# Designing a minibinder against a DUF6794 protein

A phenylalanine projects from a helix at the binding site of the target, a DUF6794 domain-containing protein from Chlorobiaceae. Around it lie an isoleucine, a histidine, an asparagine and several acidic residues, all facing a 73-residue helical minibinder.

Target sequence: MPDPSLWPKTIDDAVERVIASMSEKEKSELGNSSEKELINFHFGLGWVIRNEFGLYQGNDALLKACARSRFNTFESLIFMNDPDEASGFIIEEVWKRLKRDAQTMSQRLIS

Starting binder: SMSKEEFEEFFLINAIDLFNRIAQAKAQGNTKEAKKSKKRIKKDIKKLELALEVNGSFEGADKIIKALKEAVQ

All structures and outcomes here are computed rather than measured, so they may be mistaken. Each variant is made from the current lead and compared with it. Residues belong to the binder unless marked as the target's.

## Around the target's phenylalanine

Problem: Leu48 in helix 2 rests on target Phe43. Nearby Ala51 grazes target Ile39 and Asn40, and Phe7 in helix 1 grazes that same asparagine. What does F7M/L48M/A51K do?

Solution: Predicted affinity is much lower, and no reliable binding mode emerges. A lysine crowded against nonpolar surface could be responsible, but the three effects cannot be separated.

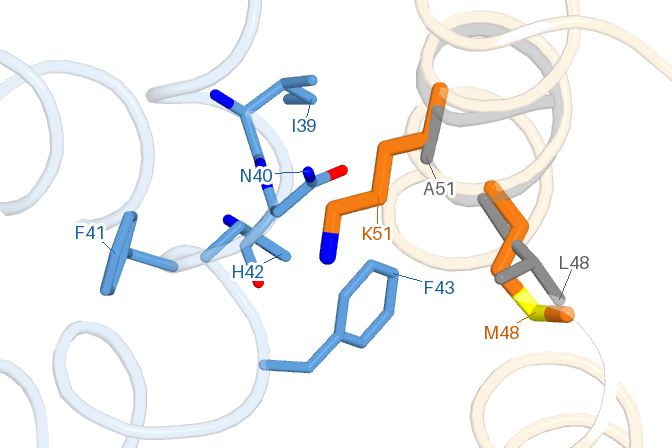
A51K and L48M, overlaid on the earlier pose near target Ile39, Asn40 and Phe43, with old side chains gray, new ones orange and target residues blue. Throughout, dashed lines are the polar contacts of just the one model drawn; the text counts only contacts that most of the models share.

Problem: Phe10 in helix 1 lies against target Asn40 and Phe43. How does F10I fare?

Solution: It is predicted to bind far more weakly. The binder cannot be placed with confidence; perhaps a smaller, branched side chain cannot replace the ring's broad surface.

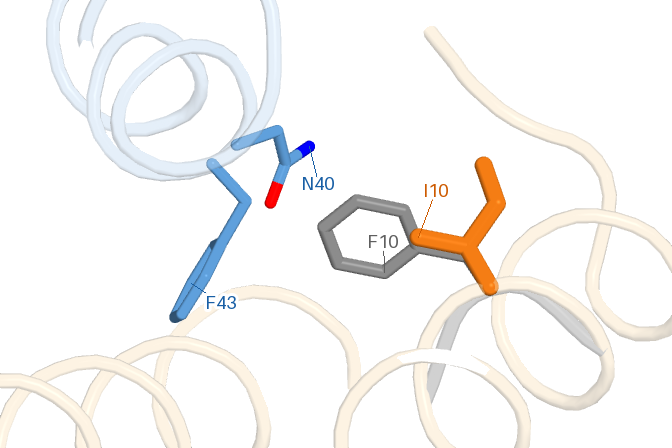
F10I, overlaid on the earlier pose beside target Asn40 and Phe43.

Problem: Ala51 only just reaches target Ile39 and Asn40. What follows from A51I?

Solution: Predicted binding is greatly improved, and this becomes the current lead. Ile51 nestles against target Ile39, Asn40 and Phe43, probably filling nonpolar space that alanine leaves empty. Asp44 also gains contact with target Phe43, while Met2 and Phe10 lose their close packing with the target.

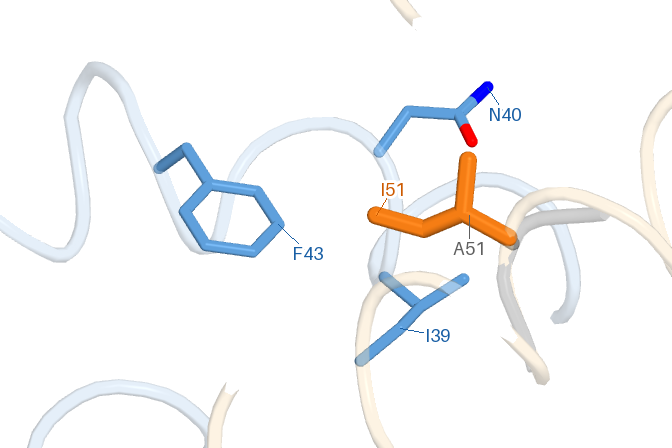
A51I with target Ile39, Asn40 and Phe43.

## Helix 2 and the acidic patch

Problem: Lys47 lies along target Ile39 and His42. What is the effect of K47R?

Solution: Predicted binding is essentially unchanged, so lysine stays. Arginine keeps both contacts and forms a salt bridge with target Asp84. Meanwhile, Arg40 gains a hydrogen bond to target Tyr56 but approaches the positive target Arg50, so gains and costs may cancel.

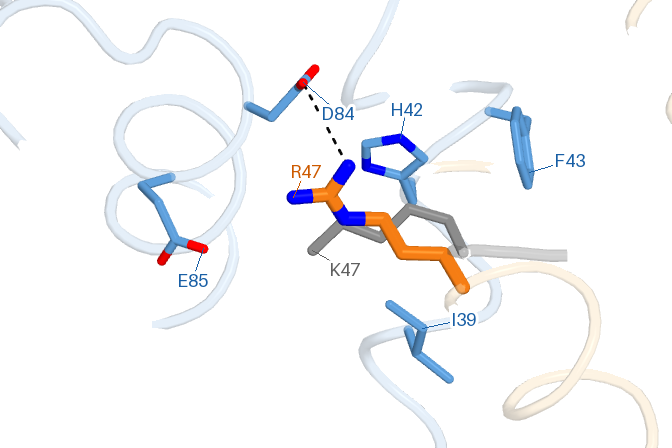
K47R with target Ile39, His42, Asp84 and Glu85.

Problem: In the current lead, Lys38, Ile41 and Leu50 of helix 2 make no lasting target contact. How does K38I/I41V/L50Q compare?

Solution: It ranks higher, and all three mutations carry forward. Gln50 meets target Ile39 and Lys47 reaches target Phe43, while Ile38 and Val41 stay out of the interface. The added packing may help, though no single mutation can be credited.

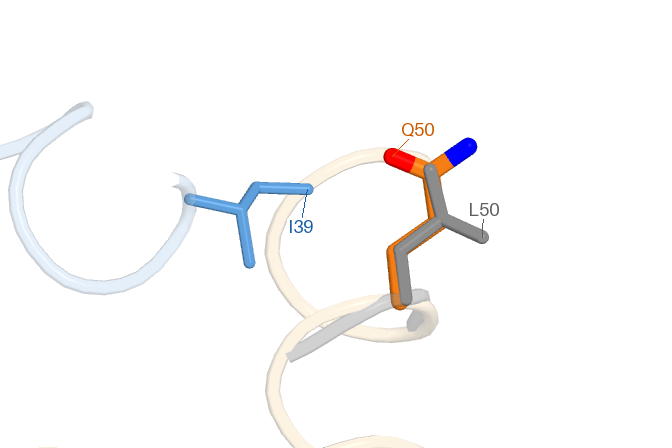
L50Q beside target Ile39.

Problem: Lys43 in helix 2 forms a salt bridge with target Asp82. What happens with K43G?

Solution: The variant is predicted to bind more tightly and becomes the current lead. Gly43 merely brushes target Asp84, but Lys47 trades its contact with target Phe43 for a salt bridge to target Glu85, and Val54 replaces Gln50 against target Ile39. Removing the long side chain may let the helix settle more favorably.

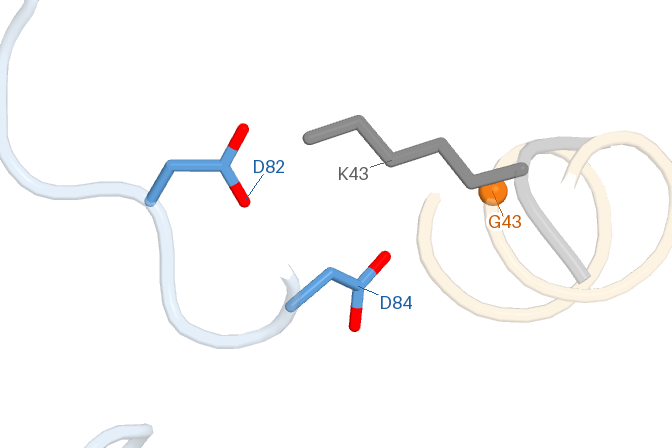
K43G with target Asp82 and Asp84.

## Helix 1 and the target's tyrosine loop

Problem: Asn14 in helix 1 sits against target Phe43. What does N14Y do?

Solution: Predicted affinity is lower. Tyr14 touches the same ring and finds no new partner, so the contacts alone do not explain the loss.

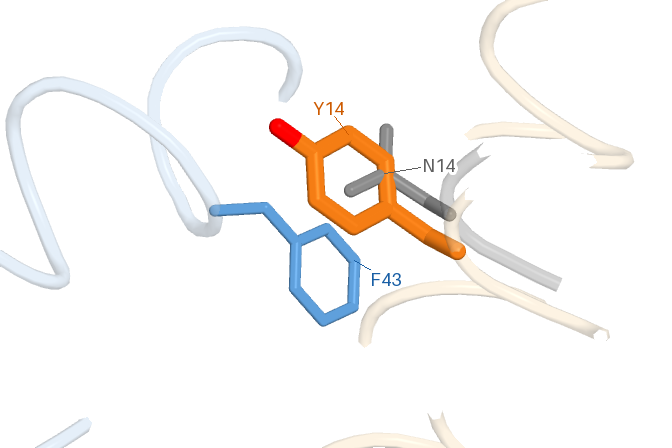
N14Y beside target Phe43.

Problem: Phe10 now only skims target Asn40 and Phe43. How does F10I fare in this setting?

Solution: It is predicted to weaken binding. Ile10 makes no consistent target contact. Either the ring's light touch matters, or it may support the binder's own fold.

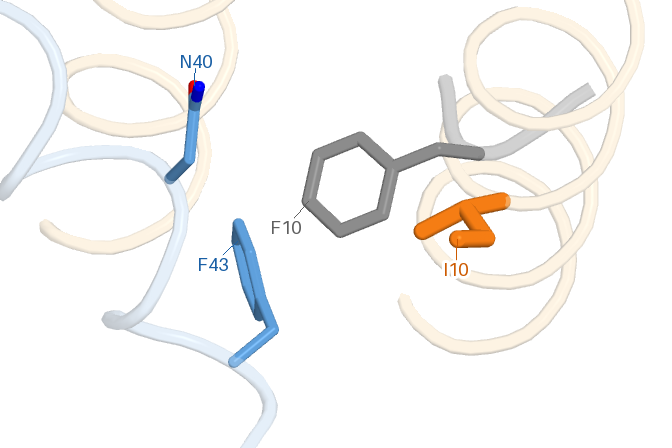
F10I with target Asn40 and Phe43.

Problem: Arg40 in helix 2 leans on Tyr56, in a target loop. What comes of R40N?

Solution: Predicted binding is reduced. The new asparagine still meets the tyrosine, but may be a poorer partner for an aromatic ring than arginine's flat, positively charged tip.

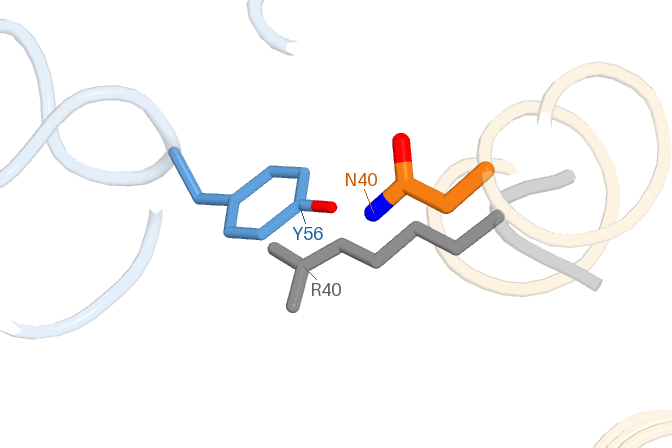
R40N beside target Tyr56.

Problem: Phe10 offers target Asn40 and Phe43 a glancing nonpolar contact. What does the polar substitution F10Q do?

Solution: The variant ranks far lower. Gln10 has no stable target partner, and Ile51 loses target Asn40, although Lys47 gains target Phe43. The change seems to spread to the seating of helix 2.

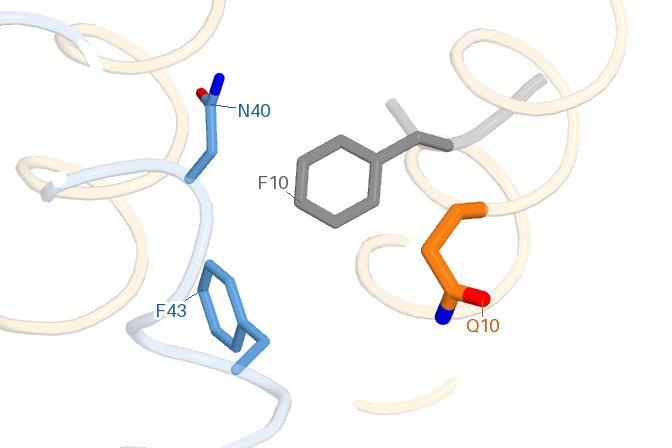
F10Q with target Asn40 and Phe43.

Problem: F10S puts a small side chain in place of that same ring at the fringe of target Asn40 and Phe43. How does it compare?

Solution: It is predicted to bind more weakly. Ser10 makes no lasting target contact and the other contacts hold, which suggests a cost from losing the ring itself.

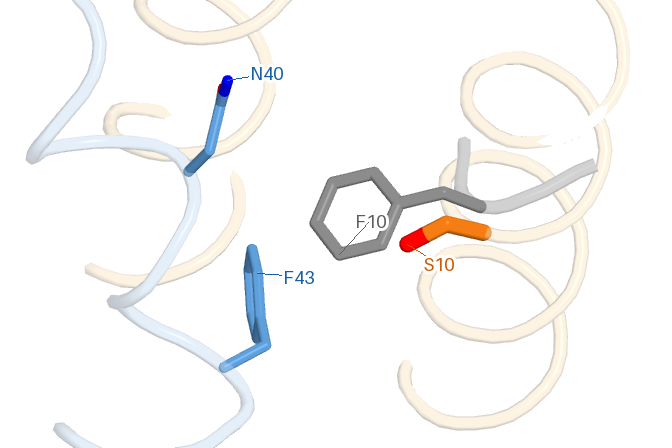
F10S with target Asn40 and Phe43.

Problem: Arg40 still rests on target Tyr56. What is the effect of R40W?

Solution: Predicted affinity is lower, even though tryptophan touches both target Tyr56 and Pro83. As with asparagine, the missing positive charge or flexible reach may be the reason.

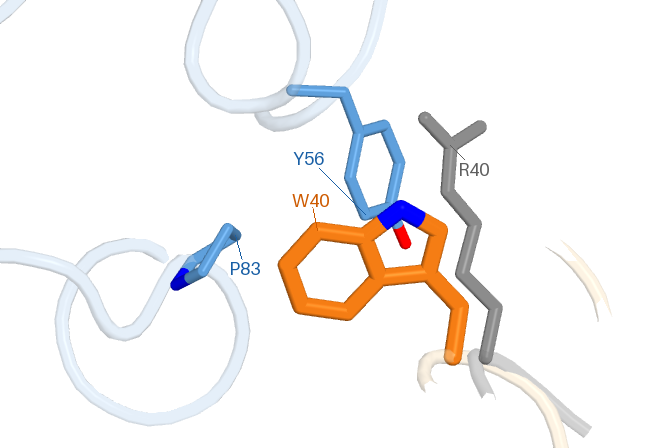
R40W with target Tyr56 and Pro83.

## Across both helices

Problem: Asn14 touches target Phe43, Asn20 in helix 1 has no regular target contact, and Gly43 brushes target Asp84. What does N14Q/N20P/G43K do?

Solution: Predicted binding is sharply reduced. Gln14 keeps target Phe43, which Lys47 also reaches, and Lys43 regains its bridge to target Asp82. However, Asp44 loses its hydrogen bond to target His42, and Ile51 loses target Asn40. Proline may distort helix 1, and G43K reverses an earlier gain, but each mutation's share is unknown.

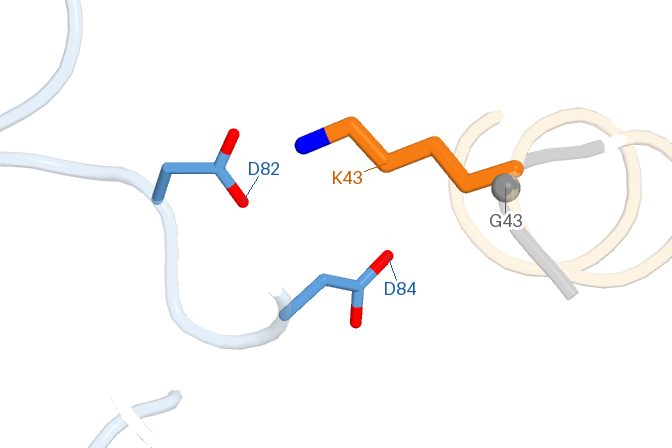
G43K with target Asp82 and Asp84.

Problem: Phe10 skims target Asn40 and Phe43, Arg40 meets target Tyr56, and Asn55 in helix 2 hydrogen-bonds to target Asn40. How does F10M/R40E/N55Q fare?

Solution: It ranks much lower, with no dependable model of the complex. Losing the ring, reversing a charge and lengthening a hydrogen-bonding side chain could each contribute.

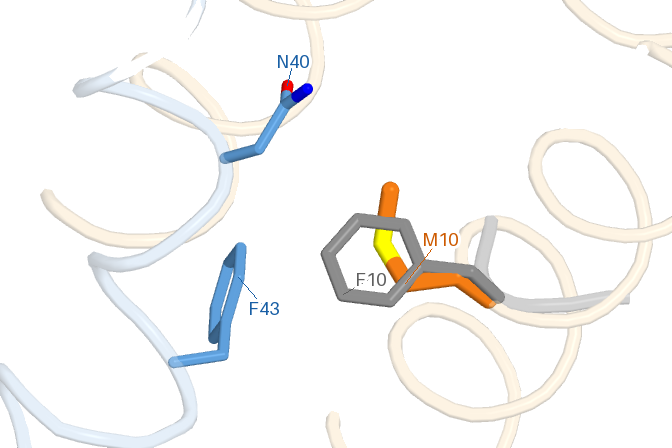
F10M, overlaid on the earlier pose beside target Asn40 and Phe43.

Problem: Lys47 lies on target Ile39 and His42 and pairs with target Glu85, while Asn14 and, faintly, Phe10 touch target Phe43. What follows from F10M/N14F/K47F?

Solution: The combination is predicted to weaken binding greatly. Met10 grazes target Asn40, Phe14 meets target Phe43, and Phe47 contacts target Ile39, His42, Phe43 and Asp84. Trading a salt bridge for a nonpolar ring beside acidic residues is plausibly costly, though the other mutations may matter too.

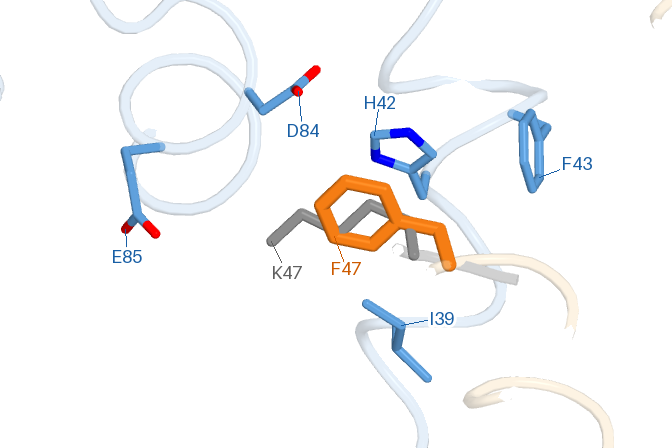
K47F with target Ile39, His42, Phe43, Asp84 and Glu85.

Problem: Phe10 remains in light contact with target Asn40 and Phe43. What happens with F10N?

Solution: Predicted affinity is far lower. Asn10 holds no target contact. Lys47 gains target Phe43 and Asp84, and Gln50 gains target Ile39, but Ile51 loses target Asn40. F10Q shows that same loss, hinting that both amides shift helix 2 unfavorably.

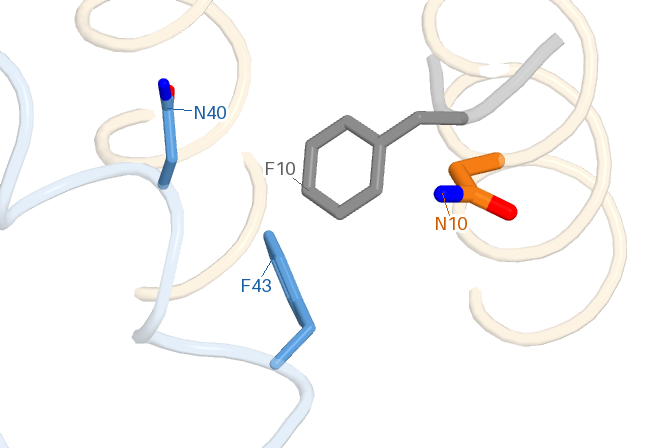
F10N with target Asn40 and Phe43.

Problem: Ile51 fits against target Ile39, Asn40 and Phe43, Phe10 skims the latter two, and Leu48 rests on target Phe43. What does F10Y/L48H/I51V do?

Solution: The variant is predicted to bind much more weakly, and its placement on the target is uncertain. A polar histidine and a shorter valine may erode the nonpolar center, but neither is tested alone, nor is the tyrosine.

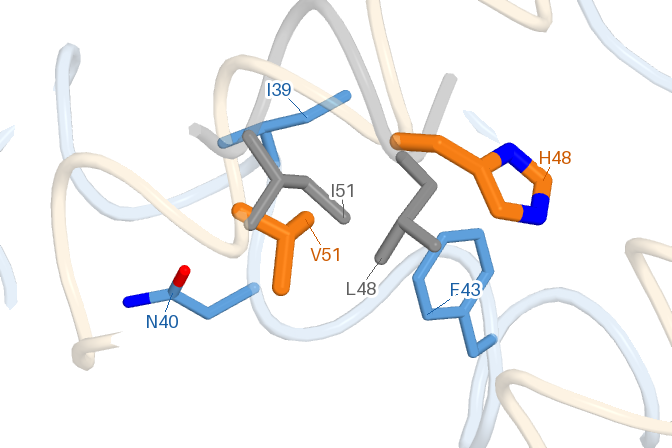
I51V and L48H with target Ile39, Asn40 and Phe43.

## The whole interface

The best design overall carries K38I/I41V/K43G/L50Q/A51I. It ranks far higher than the start, and its interface is predicted with confidence.

Final binder: SMSKEEFEEFFLINAIDLFNRIAQAKAQGNTKEAKKSIKRVKGDIKKLEQILEVNGSFEGADKIIKALKEAVQ

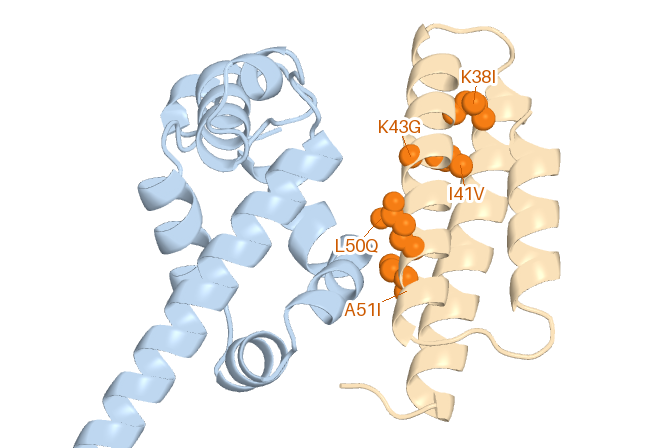
The final complex, with the target pale blue, the binder pale orange and side chains that differ from the start as orange spheres.

The predictions favor nonpolar packing on target Ile39 and Phe43. Isoleucine at binder position 51 gives the largest gain, flanked by Leu48 and Val54. Polar contacts surround this center: Asp44 hydrogen-bonds to target His42, Asn55 does so to target Asn40, and Lys47 pairs with target Glu85. Position 47 appears to suit a long, positive side chain, since arginine does about as well in an earlier lead.

At the edges, the predictions prefer Arg40 against target Tyr56, asparagine over tyrosine at binder position 14, and glycine over lysine at binder position 43. They also favor keeping Phe10, where every replacement tried ranks lower despite the ring's faint contact in later leads. They discourage new aromatic rings at binder positions 14 and 40. Less certainly, because the evidence comes from combined mutations, they also discourage polar side chains at binder positions 48 and 51 and proline within helix 1.